# Designing a binder for the ABM domain-containing protein, swap by swap

Target, the ABM domain-containing protein (possibly one domain of it): MILEVAVLDVIAGRTPQFEINFNMAKKLISSIEGFADLQLQRCLEQPNRYILLVNWDTLESHTTGFRQSAVYQEWKKLLHEFYNPFPVVQHYELINEA

Starting binder, a minibinder of 85 residues: GQEEEEERERRRRELEEEEREVQAQIEEIQQLLRENQREIEEEARSGGDPERLRLRLQIQEIFQEILAELQQRLREIRERLVVFQ

Predicted complex (target, then binder):
């Protein structure tokens, strides 16, 4: 299980439409083999900032399976216009939990 | 009382706003369906990769599901708005 983490900075004034489009986009990413689950959380201190957390079976499920798919092209059409700057994406493995 | 009437009017305005939002979402998903349909036809015509075609068909099914959910939500909103006639 690999955690994808992206901090999303959404263009001011665009957050209602971003959230609407995200509801559509999550159905796309959830169709990918190796997708496990996701959370989108909004930053309380900075209302245009979100954190996207996606669990994948393997790193390749995200980097090869999703990122190189037609599904990713539709994901981009729904979401990429909202970002400024584009997010840095990093991947984490679980070391400990309580 | 005046407070009850103001609350009822607020609920009506919220439903009308949601109706407009859902209608805009329906228009957006219908455009995505048309675009994806063109991609499906081009892939089939060009003898393209069978796996890309399967994914495009899967995307079309997902978009049709989204449209159906939005249409159902729109019907529910309109039914609730009848109360405010």
């Amino acid at each position: 299980m690999i955690l994808e983490v992206a901090v999303l900075d959404v263009i001011a004034g665009r957050t209602p439409q971003f959230e609407i489009n995200f509801n559509m986009a999550k159905k796309l990413i959830s169709s990918i083999e190796g997708f496990a689950d996701l959370q989108l959380q909004r930053c309380l201190e900075q209302p245009n900032r979100y954190i996207l957390l996606v669990n994948w079976d393997t790193l390749e499920s995200h980097t090869t399976g999703f990122r190189q798919s037609a599904v990713y092209q539709e994901w981009k059409k729904l979401l990429h216009e909202f970002y400024n700057p584009f997010p840095v994406v990093q991947h984490y493995e679980l070391i400990n939990e309580a | 009382g005046q407070e009850e009437e103001e609350e009822r009017e607020r609920r009506r305005r919220e439903l009308e706003e949601e109706e407009r939002e859902v209608q805009a979402q329906i228009e957006e998903i219908q455009q995505l369906l048309r675009e994806n349909q063109r991609e499906i036809e081009e892939e089939a015509r060009s003898g393209g990769d069978p796996e890309r075609l399967r994914l495009r068909l899967q995307i079309q099914e997902i978009f049709q599901e989204i449209l159906a959910e939005l249409q159902q939500r729109l019907r529910e909103i309109r039914e609730r708005l009848v109360v405010f006639q």

All structures and outcomes here are computed: a structure prediction model judges each change in binding, and nothing is measured in a lab.

## Round 1: E35R + R56L + I62N + E69K

Problem: Glu35 sits on the binder's helix 1; Arg56, Ile62 and Glu69 sit on helix 2. What happens when two acids turn basic, an arginine turns greasy and an isoleucine turns polar?

Solution: The combination is inferior by the score, so the starting design remains the working design. Neither version settles into a pose that can be trusted, so no contact explains the result, and the four swaps can't be told apart.

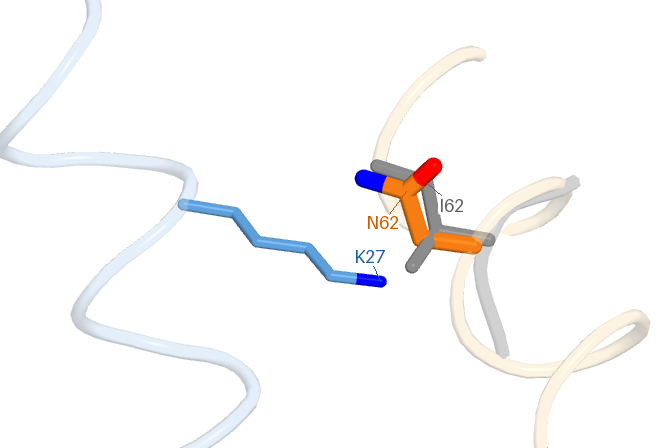
Close-up of I62N near the target's Lys27, the old binder laid onto the new pose; the old side chain is gray, the new one orange and the target blue. Throughout, dashed lines are the polar contacts of just the one model drawn; the description keeps to bonds found in a majority of the models.

## Round 2: E21H

Problem: Glu21 lies on the binder's helix 1. Does trading its negative charge for the aromatic ring of histidine help?

Solution: Yes, E21H is superior by the score, and it is carried forward. The reason stays open: the earlier pose is unreliable, and in the new one His21 holds no steady contact with the target.

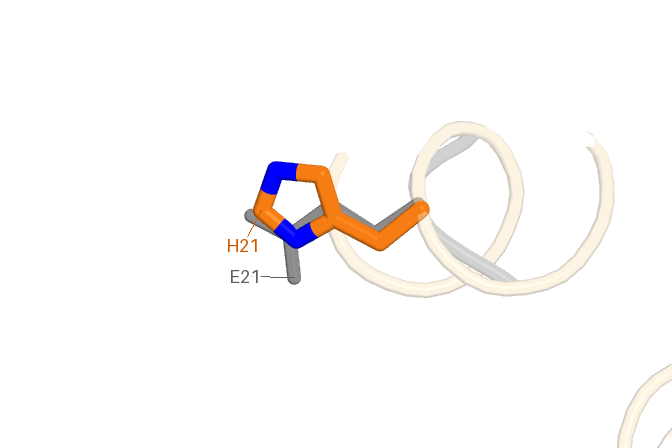
Close-up of E21H, with no target residue close enough to be drawn.

## Round 3: L55E

Problem: Leu55 is near the start of the binder's helix 2. Would an acid serve better there than a greasy side chain?

Solution: L55E is far superior by the score and joins the working design. Leu55 only grazes the target's Ser69 and Ala70. Glu55 packs against both, and its side chain hydrogen-bonds to the backbone of Ala70. Probably the gain comes from that bond, which leucine's nonpolar side chain cannot make.

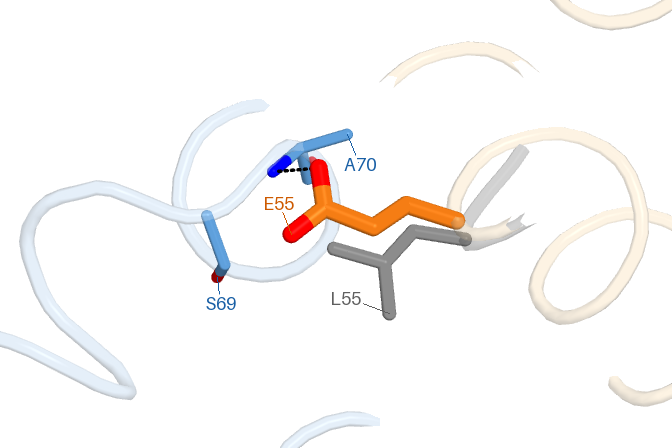
Close-up of L55E beside the target's Ser69 and Ala70.

## Round 4: E76A

Problem: Glu76 is on helix 2, toward the binder's C-terminal end. Does cutting it back to alanine matter?

Solution: Hardly: E76A is level by the score and is not kept. Neither Glu76 nor Ala76 has a steady contact with the target, which fits the lack of change.

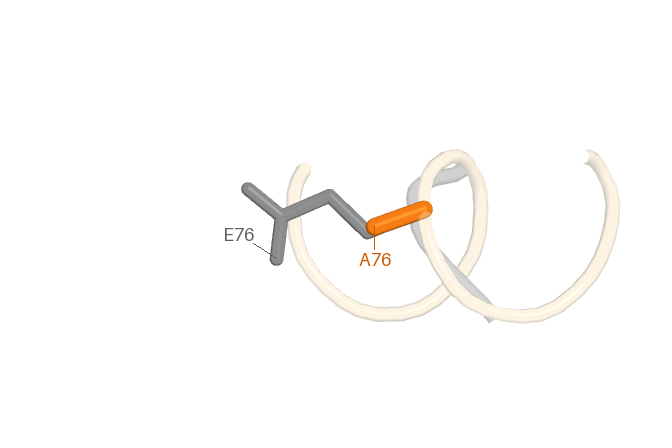
Close-up of E76A, with no target residue close enough to be drawn.

## Round 5: R56Q

Problem: Arg56 is next to Glu55 on the binder's helix 2. Can glutamine, still polar but uncharged, take its place?

Solution: R56Q is far inferior by the score, and the working design keeps Arg56. That arginine packs against the target's Ala70 and forms a salt bridge with its Glu74. With Gln56 the pose can no longer be trusted. A likely reason is that glutamine has no charge to pair with Glu74.

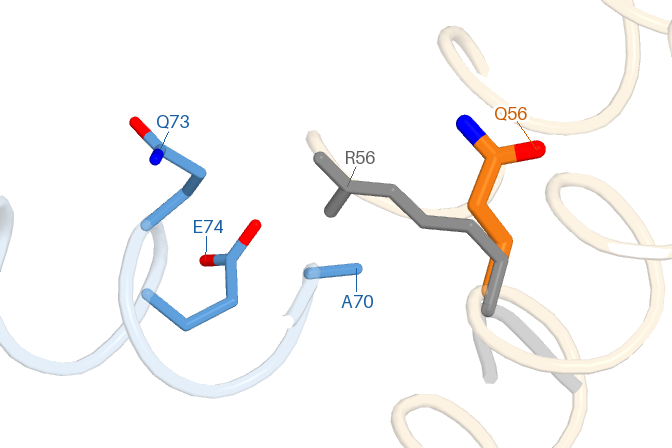
Close-up of R56Q near the target's Ala70, Gln73 and Glu74.

## Round 6: E35R

Problem: Glu35 now comes up alone, on the binder's helix 1. What does reversing its charge do?

Solution: E35R is inferior by the score and is dropped. Glu35 forms a salt bridge with the target's Lys77; Arg35 has no steady contact. Elsewhere, the binder's Arg56 ends up close to Lys77, like charge near like, and Ile62 loses its packing on Leu28. The lost attraction to Lys77 probably accounts for at least part of the drop.

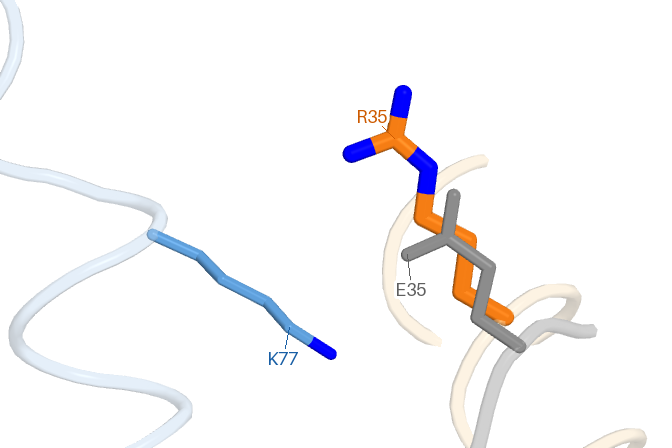
Close-up of E35R near the target's Lys77.

## Round 7: Q25L + R52T + F63K + I66F

Problem: Gln25 is on the binder's helix 1, the other three on helix 2. Do two larger or greasier side chains make up for a shortened arginine and a phenylalanine turned into lysine?

Solution: The set is level by the score and is not adopted. Leu25 keeps Gln25's packing on the target's Ile20 and adds Asn21. Thr52 loses Arg52's packing on Ala70. Lys63 gives up Leu28 but gains Met24 and a salt bridge with Glu74, while Phe66 adds Asn23 to Met24 and Lys27. His21 also picks up contacts with Pro16 and Gln17. Gains and losses may simply offset each other.

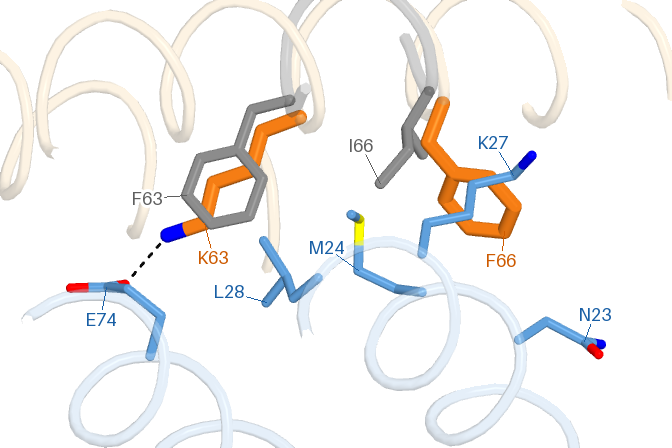
Close-up of I66F and F63K near the target's Asn23, Met24, Lys27, Leu28 and Glu74.

## Round 8: E16L + Q25L + Q58L + I66M

Problem: Positions 16 and 25 are on the binder's helix 1, 58 and 66 on helix 2. Three polar residues become leucine, and one isoleucine becomes methionine. Does the added grease pay?

Solution: Together these swaps are far superior by the score, and all four enter the working design. The pose shifts. Met66 trades Lys27 for Leu28 and Leu78 while keeping Met24, and Leu25 packs on Asn21 instead of Ile20. His21 now hydrogen-bonds to Asn21, and Glu18 packs on Ile20. Leu16 has no steady contact, and Leu58 merely grazes Ser31. Arg56 loses its packing on Ala70, and Phe63 its packing on Leu28. Methionine's flexible, nonpolar chain may suit this greasy patch, but no single swap can claim the gain.

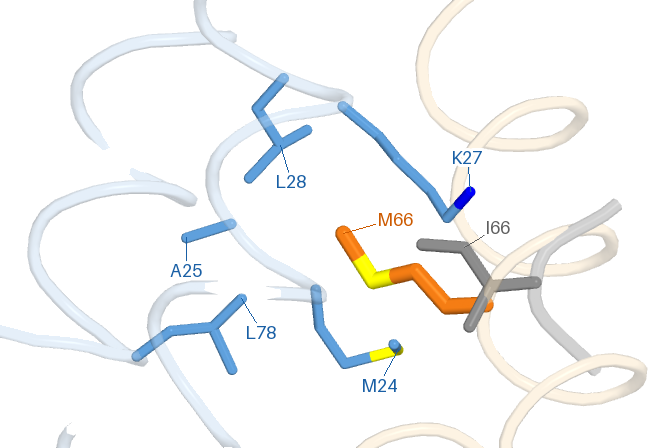
Close-up of I66M near the target's Met24, Ala25, Lys27, Leu28 and Leu78.

## Round 9: L32M

Problem: Leu32 is on the binder's helix 1. Does methionine, also nonpolar, improve on it?

Solution: L32M is level by the score, so Leu32 stays. Leu32 brushes the target's Glu74, Lys77 and Leu78; Met32 packs more firmly on the last two. The closer packing brings no predicted benefit, perhaps because the two side chains are so alike.

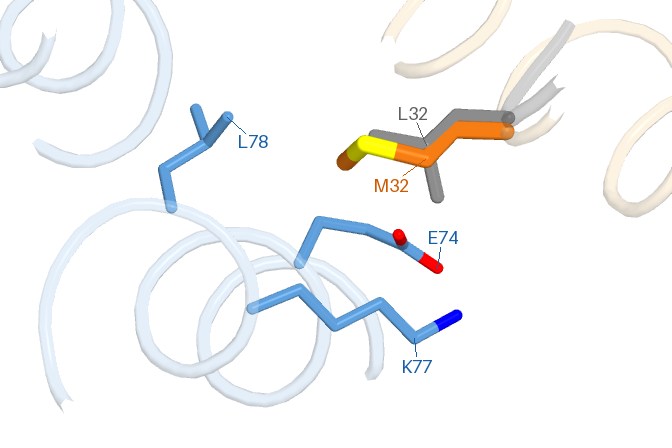
Close-up of L32M near the target's Glu74, Lys77 and Leu78.

## Round 10: L25N + L32H + E55S + M66G

Problem: Two leucines on the binder's helix 1 turn polar, while on helix 2 Glu55 shrinks to serine and Met66 to glycine. Can the interface absorb this?

Solution: The set is far inferior by the score and is rejected. Gly66 only grazes Met24, losing Leu28 and Leu78, and Ser55 loses the hydrogen bond to Ala70. His21 lets go of Gln17 and Asn21. Asn25 and His32 still pack on the target, and Glu28 gains a hydrogen bond to Asn21. Glycine has no side chain to fill Met66's place, a plausible part of the loss, though the swaps are not separated.

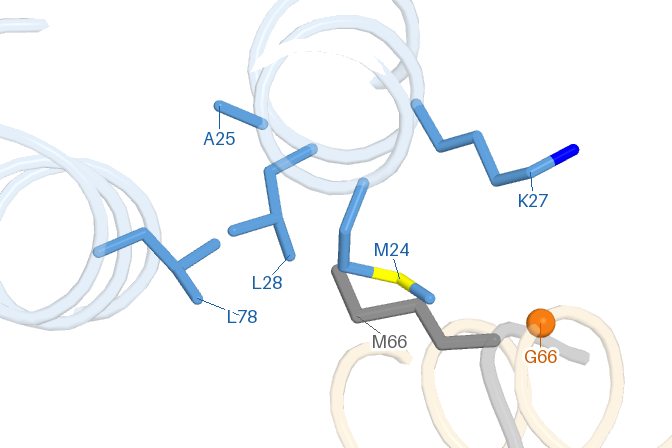
Close-up of M66G near the target's Met24, Ala25, Lys27, Leu28 and Leu78.

## Round 11: L25E + L58R + I59E + L70I

Problem: Leu25 is on the binder's helix 1, the others on helix 2. What if three nonpolar residues become charged and Leu70 becomes isoleucine?

Solution: This is far inferior by the score, and the working design stands. Before the swaps, Leu25 packs on Asn21, Ile59 on Ala70, Val71 and Glu74, and Leu70 on Met24. Afterward no pose is reliable. Putting Glu59 where Ile59 meets the acidic Glu74 may be part of the trouble, but the round does not isolate it.

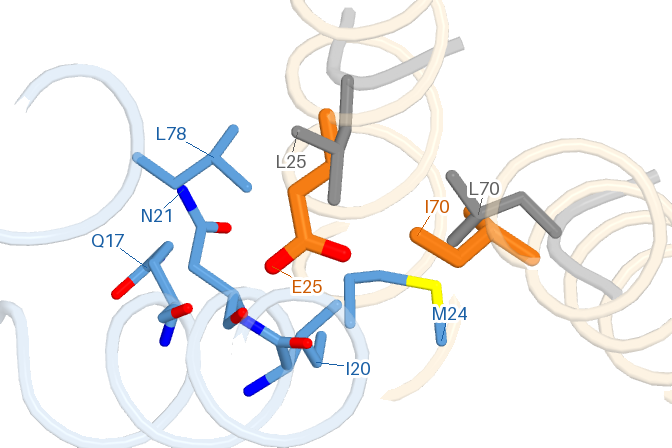
Close-up of L25E and L70I, the variant laid onto the earlier design's pose, near the target's Gln17, Ile20, Asn21, Met24 and Leu78.

## Round 12: E28K

Problem: Glu28 is on the binder's helix 1. Is a positive charge better here?

Solution: E28K is level by the score and is not carried forward. Glu28 just touches the target's Lys77 and Leu78. Lys28 hydrogen-bonds through its side chain to the backbone of Lys77 and forms a salt bridge with Glu81. The contacts look richer, yet they don't explain why the score stays put.

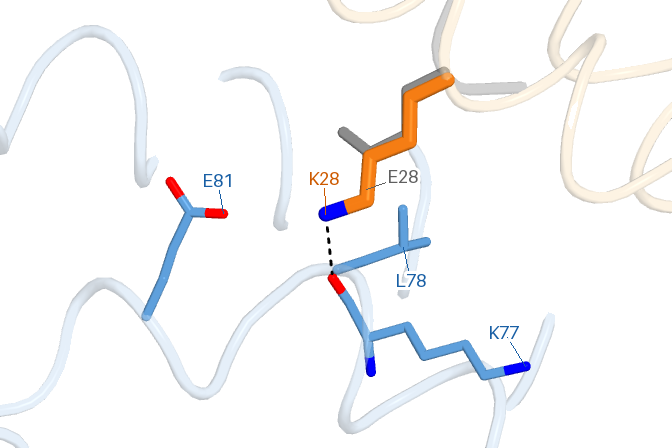
Close-up of E28K near the target's Lys77, Leu78 and Glu81.

## Round 13: H21D + E28K + R52A + E55L

Problem: Positions 21 and 28 are on the binder's helix 1, 52 and 55 on helix 2. Can all four change at once, with leucine back at 55?

Solution: The result is level by the score, and none of the swaps is kept. Asp21 still packs on Gln17 and Ile20, but His21's bond to Asn21 gives way to one from Asp21's backbone to Gln17. Leu55 loses the bond to Ala70 yet packs on Ala70 and Val71. Lys28 only grazes the target this time, and position 52 has no steady contact either way. Leu25 gains packing on Ile20 and Met24, while Glu69 loses its hydrogen bond to Asn23. New nonpolar packing may make up for the lost bonds.

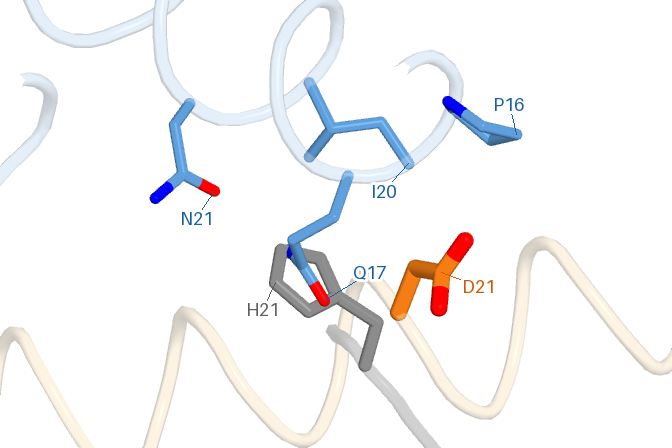
Close-up of H21D near the target's Pro16, Gln17, Ile20 and Asn21.

## Round 14: I29R + E35Y + I59L + I62L

Problem: Ile29 and Glu35 are on the binder's helix 1, Ile59 and Ile62 on helix 2. Do two gentle isoleucine-to-leucine swaps sit well beside two drastic ones?

Solution: The group is far inferior by the score and goes no further. Tyr35 loses the salt bridge with Lys77, as an uncharged side chain must. Leu59 keeps only Val71, while Leu62 holds Lys27 and Leu28 and adds Ser31. Arg29 merely grazes the target, as Ile29 does. Glu55 loses its grip on Ala70, and Arg56 its salt bridge with Glu74. The missing charge pairs probably hurt, but the blame can't be divided.

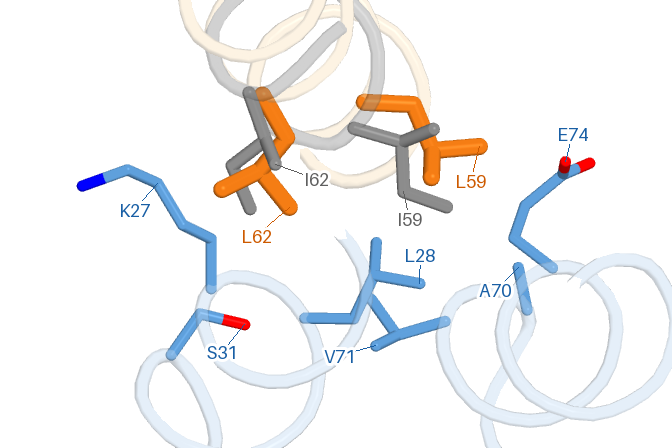
Close-up of I62L and I59L near the target's Lys27, Leu28, Ser31, Ala70, Val71 and Glu74.

## Round 15: R12K + E28K + E43L + E55L

Problem: The first three positions are on the binder's helix 1, and 55 is on helix 2. Does leucine at 55 hold up in this company?

Solution: The combination is level by the score, and the working design is unchanged. Leu55 loses the bond to Ala70 and only brushes Ser69 and Val71. Lys28 again reaches the backbone of Lys77 and pairs with Glu81, and the binder's Glu17 gains a hydrogen bond to the target's Gln17. Positions 12 and 43 have no steady contact before or after. The new polar contacts may offset what Glu55 gave.

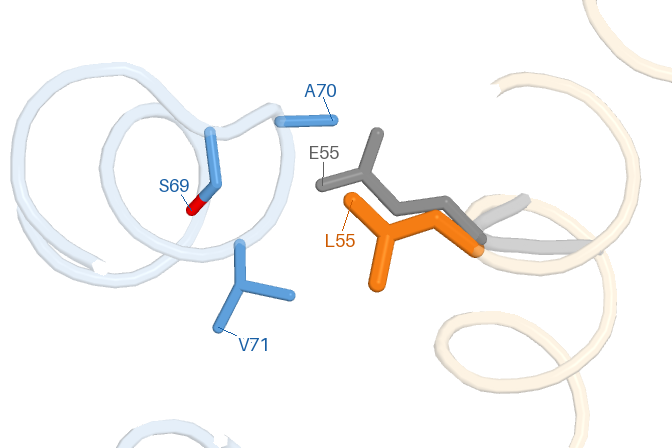
Close-up of E55L near the target's Ser69, Ala70 and Val71.

## Round 16: H21N + E55V + I62F + E69F

Problem: His21 is on the binder's helix 1, the other three on helix 2. Can two phenylalanines and a valine replace an isoleucine and two acids?

Solution: The set is far inferior by the score and is discarded. Glu69 hydrogen-bonds to Asn23, packs on Met24 and forms a salt bridge with Lys27; Ile62 packs on Lys27 and Leu28. With the swaps, the pose is no longer reliable. Phe69 cannot pair with Lys27, one possible cause among four.

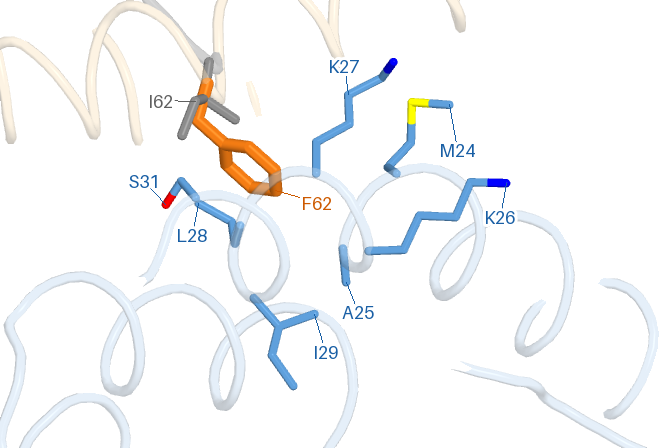
Close-up of I62F, the variant laid onto the earlier design's pose, near the target's Met24, Ala25, Lys26, Lys27, Leu28, Ile29 and Ser31.

## The final design

The best design is the one from round 8, carrying E21H, L55E, E16L, Q25L, Q58L and I66M. It is far superior to the start by the score, and its predicted interface is confident.

Final binder: GQEEEEERERRRRELLEEERHVQALIEEIQQLLRENQREIEEEARSGGDPERLRERLLIQEIFQEMLAELQQRLREIRERLVVFQ

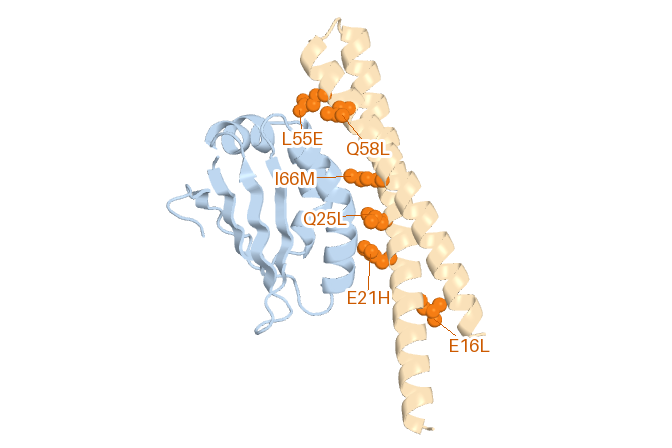
The whole final complex, with the target pale blue, the binder pale orange and the side chains that differ from the start as orange spheres.

## What this target wants from a binder

The predictions favor charges matched to the target's own. Arg56 facing Glu74 has the clearest support, since losing it alone is far inferior. Glu35 facing Lys77 comes next: reversing it alone is inferior. Glu69 facing Lys27 looks useful too, but it changes only in groups.

Between these charges, the predictions favor nonpolar side chains: Ile59 on Ala70 and Val71, Ile62 on Leu28, Met66 on Met24, Leu28 and Leu78, and Leu70 on Met24. Every group that alters 59 or 62 is inferior, even with leucine, though other swaps always come along. Position 66 accepts phenylalanine in a level group, while glycine appears in a far inferior one. Leucine at 25 does well in company; asparagine and glutamate there appear only in losing groups.

Glu55 helps greatly when it first arrives, yet leucine later returns in two level groups, so it is valuable but not essential. His21 helps when it arrives, though Asp21 also appears in a level group. Positions 28, 32 and 76 tolerate the single swaps tried, and added contacts at 28 and 32 earn nothing. What the predictions advise against is removing or reversing a paired charge, and, less certainly, putting polar, charged or missing side chains where the binder meets the greasy patch.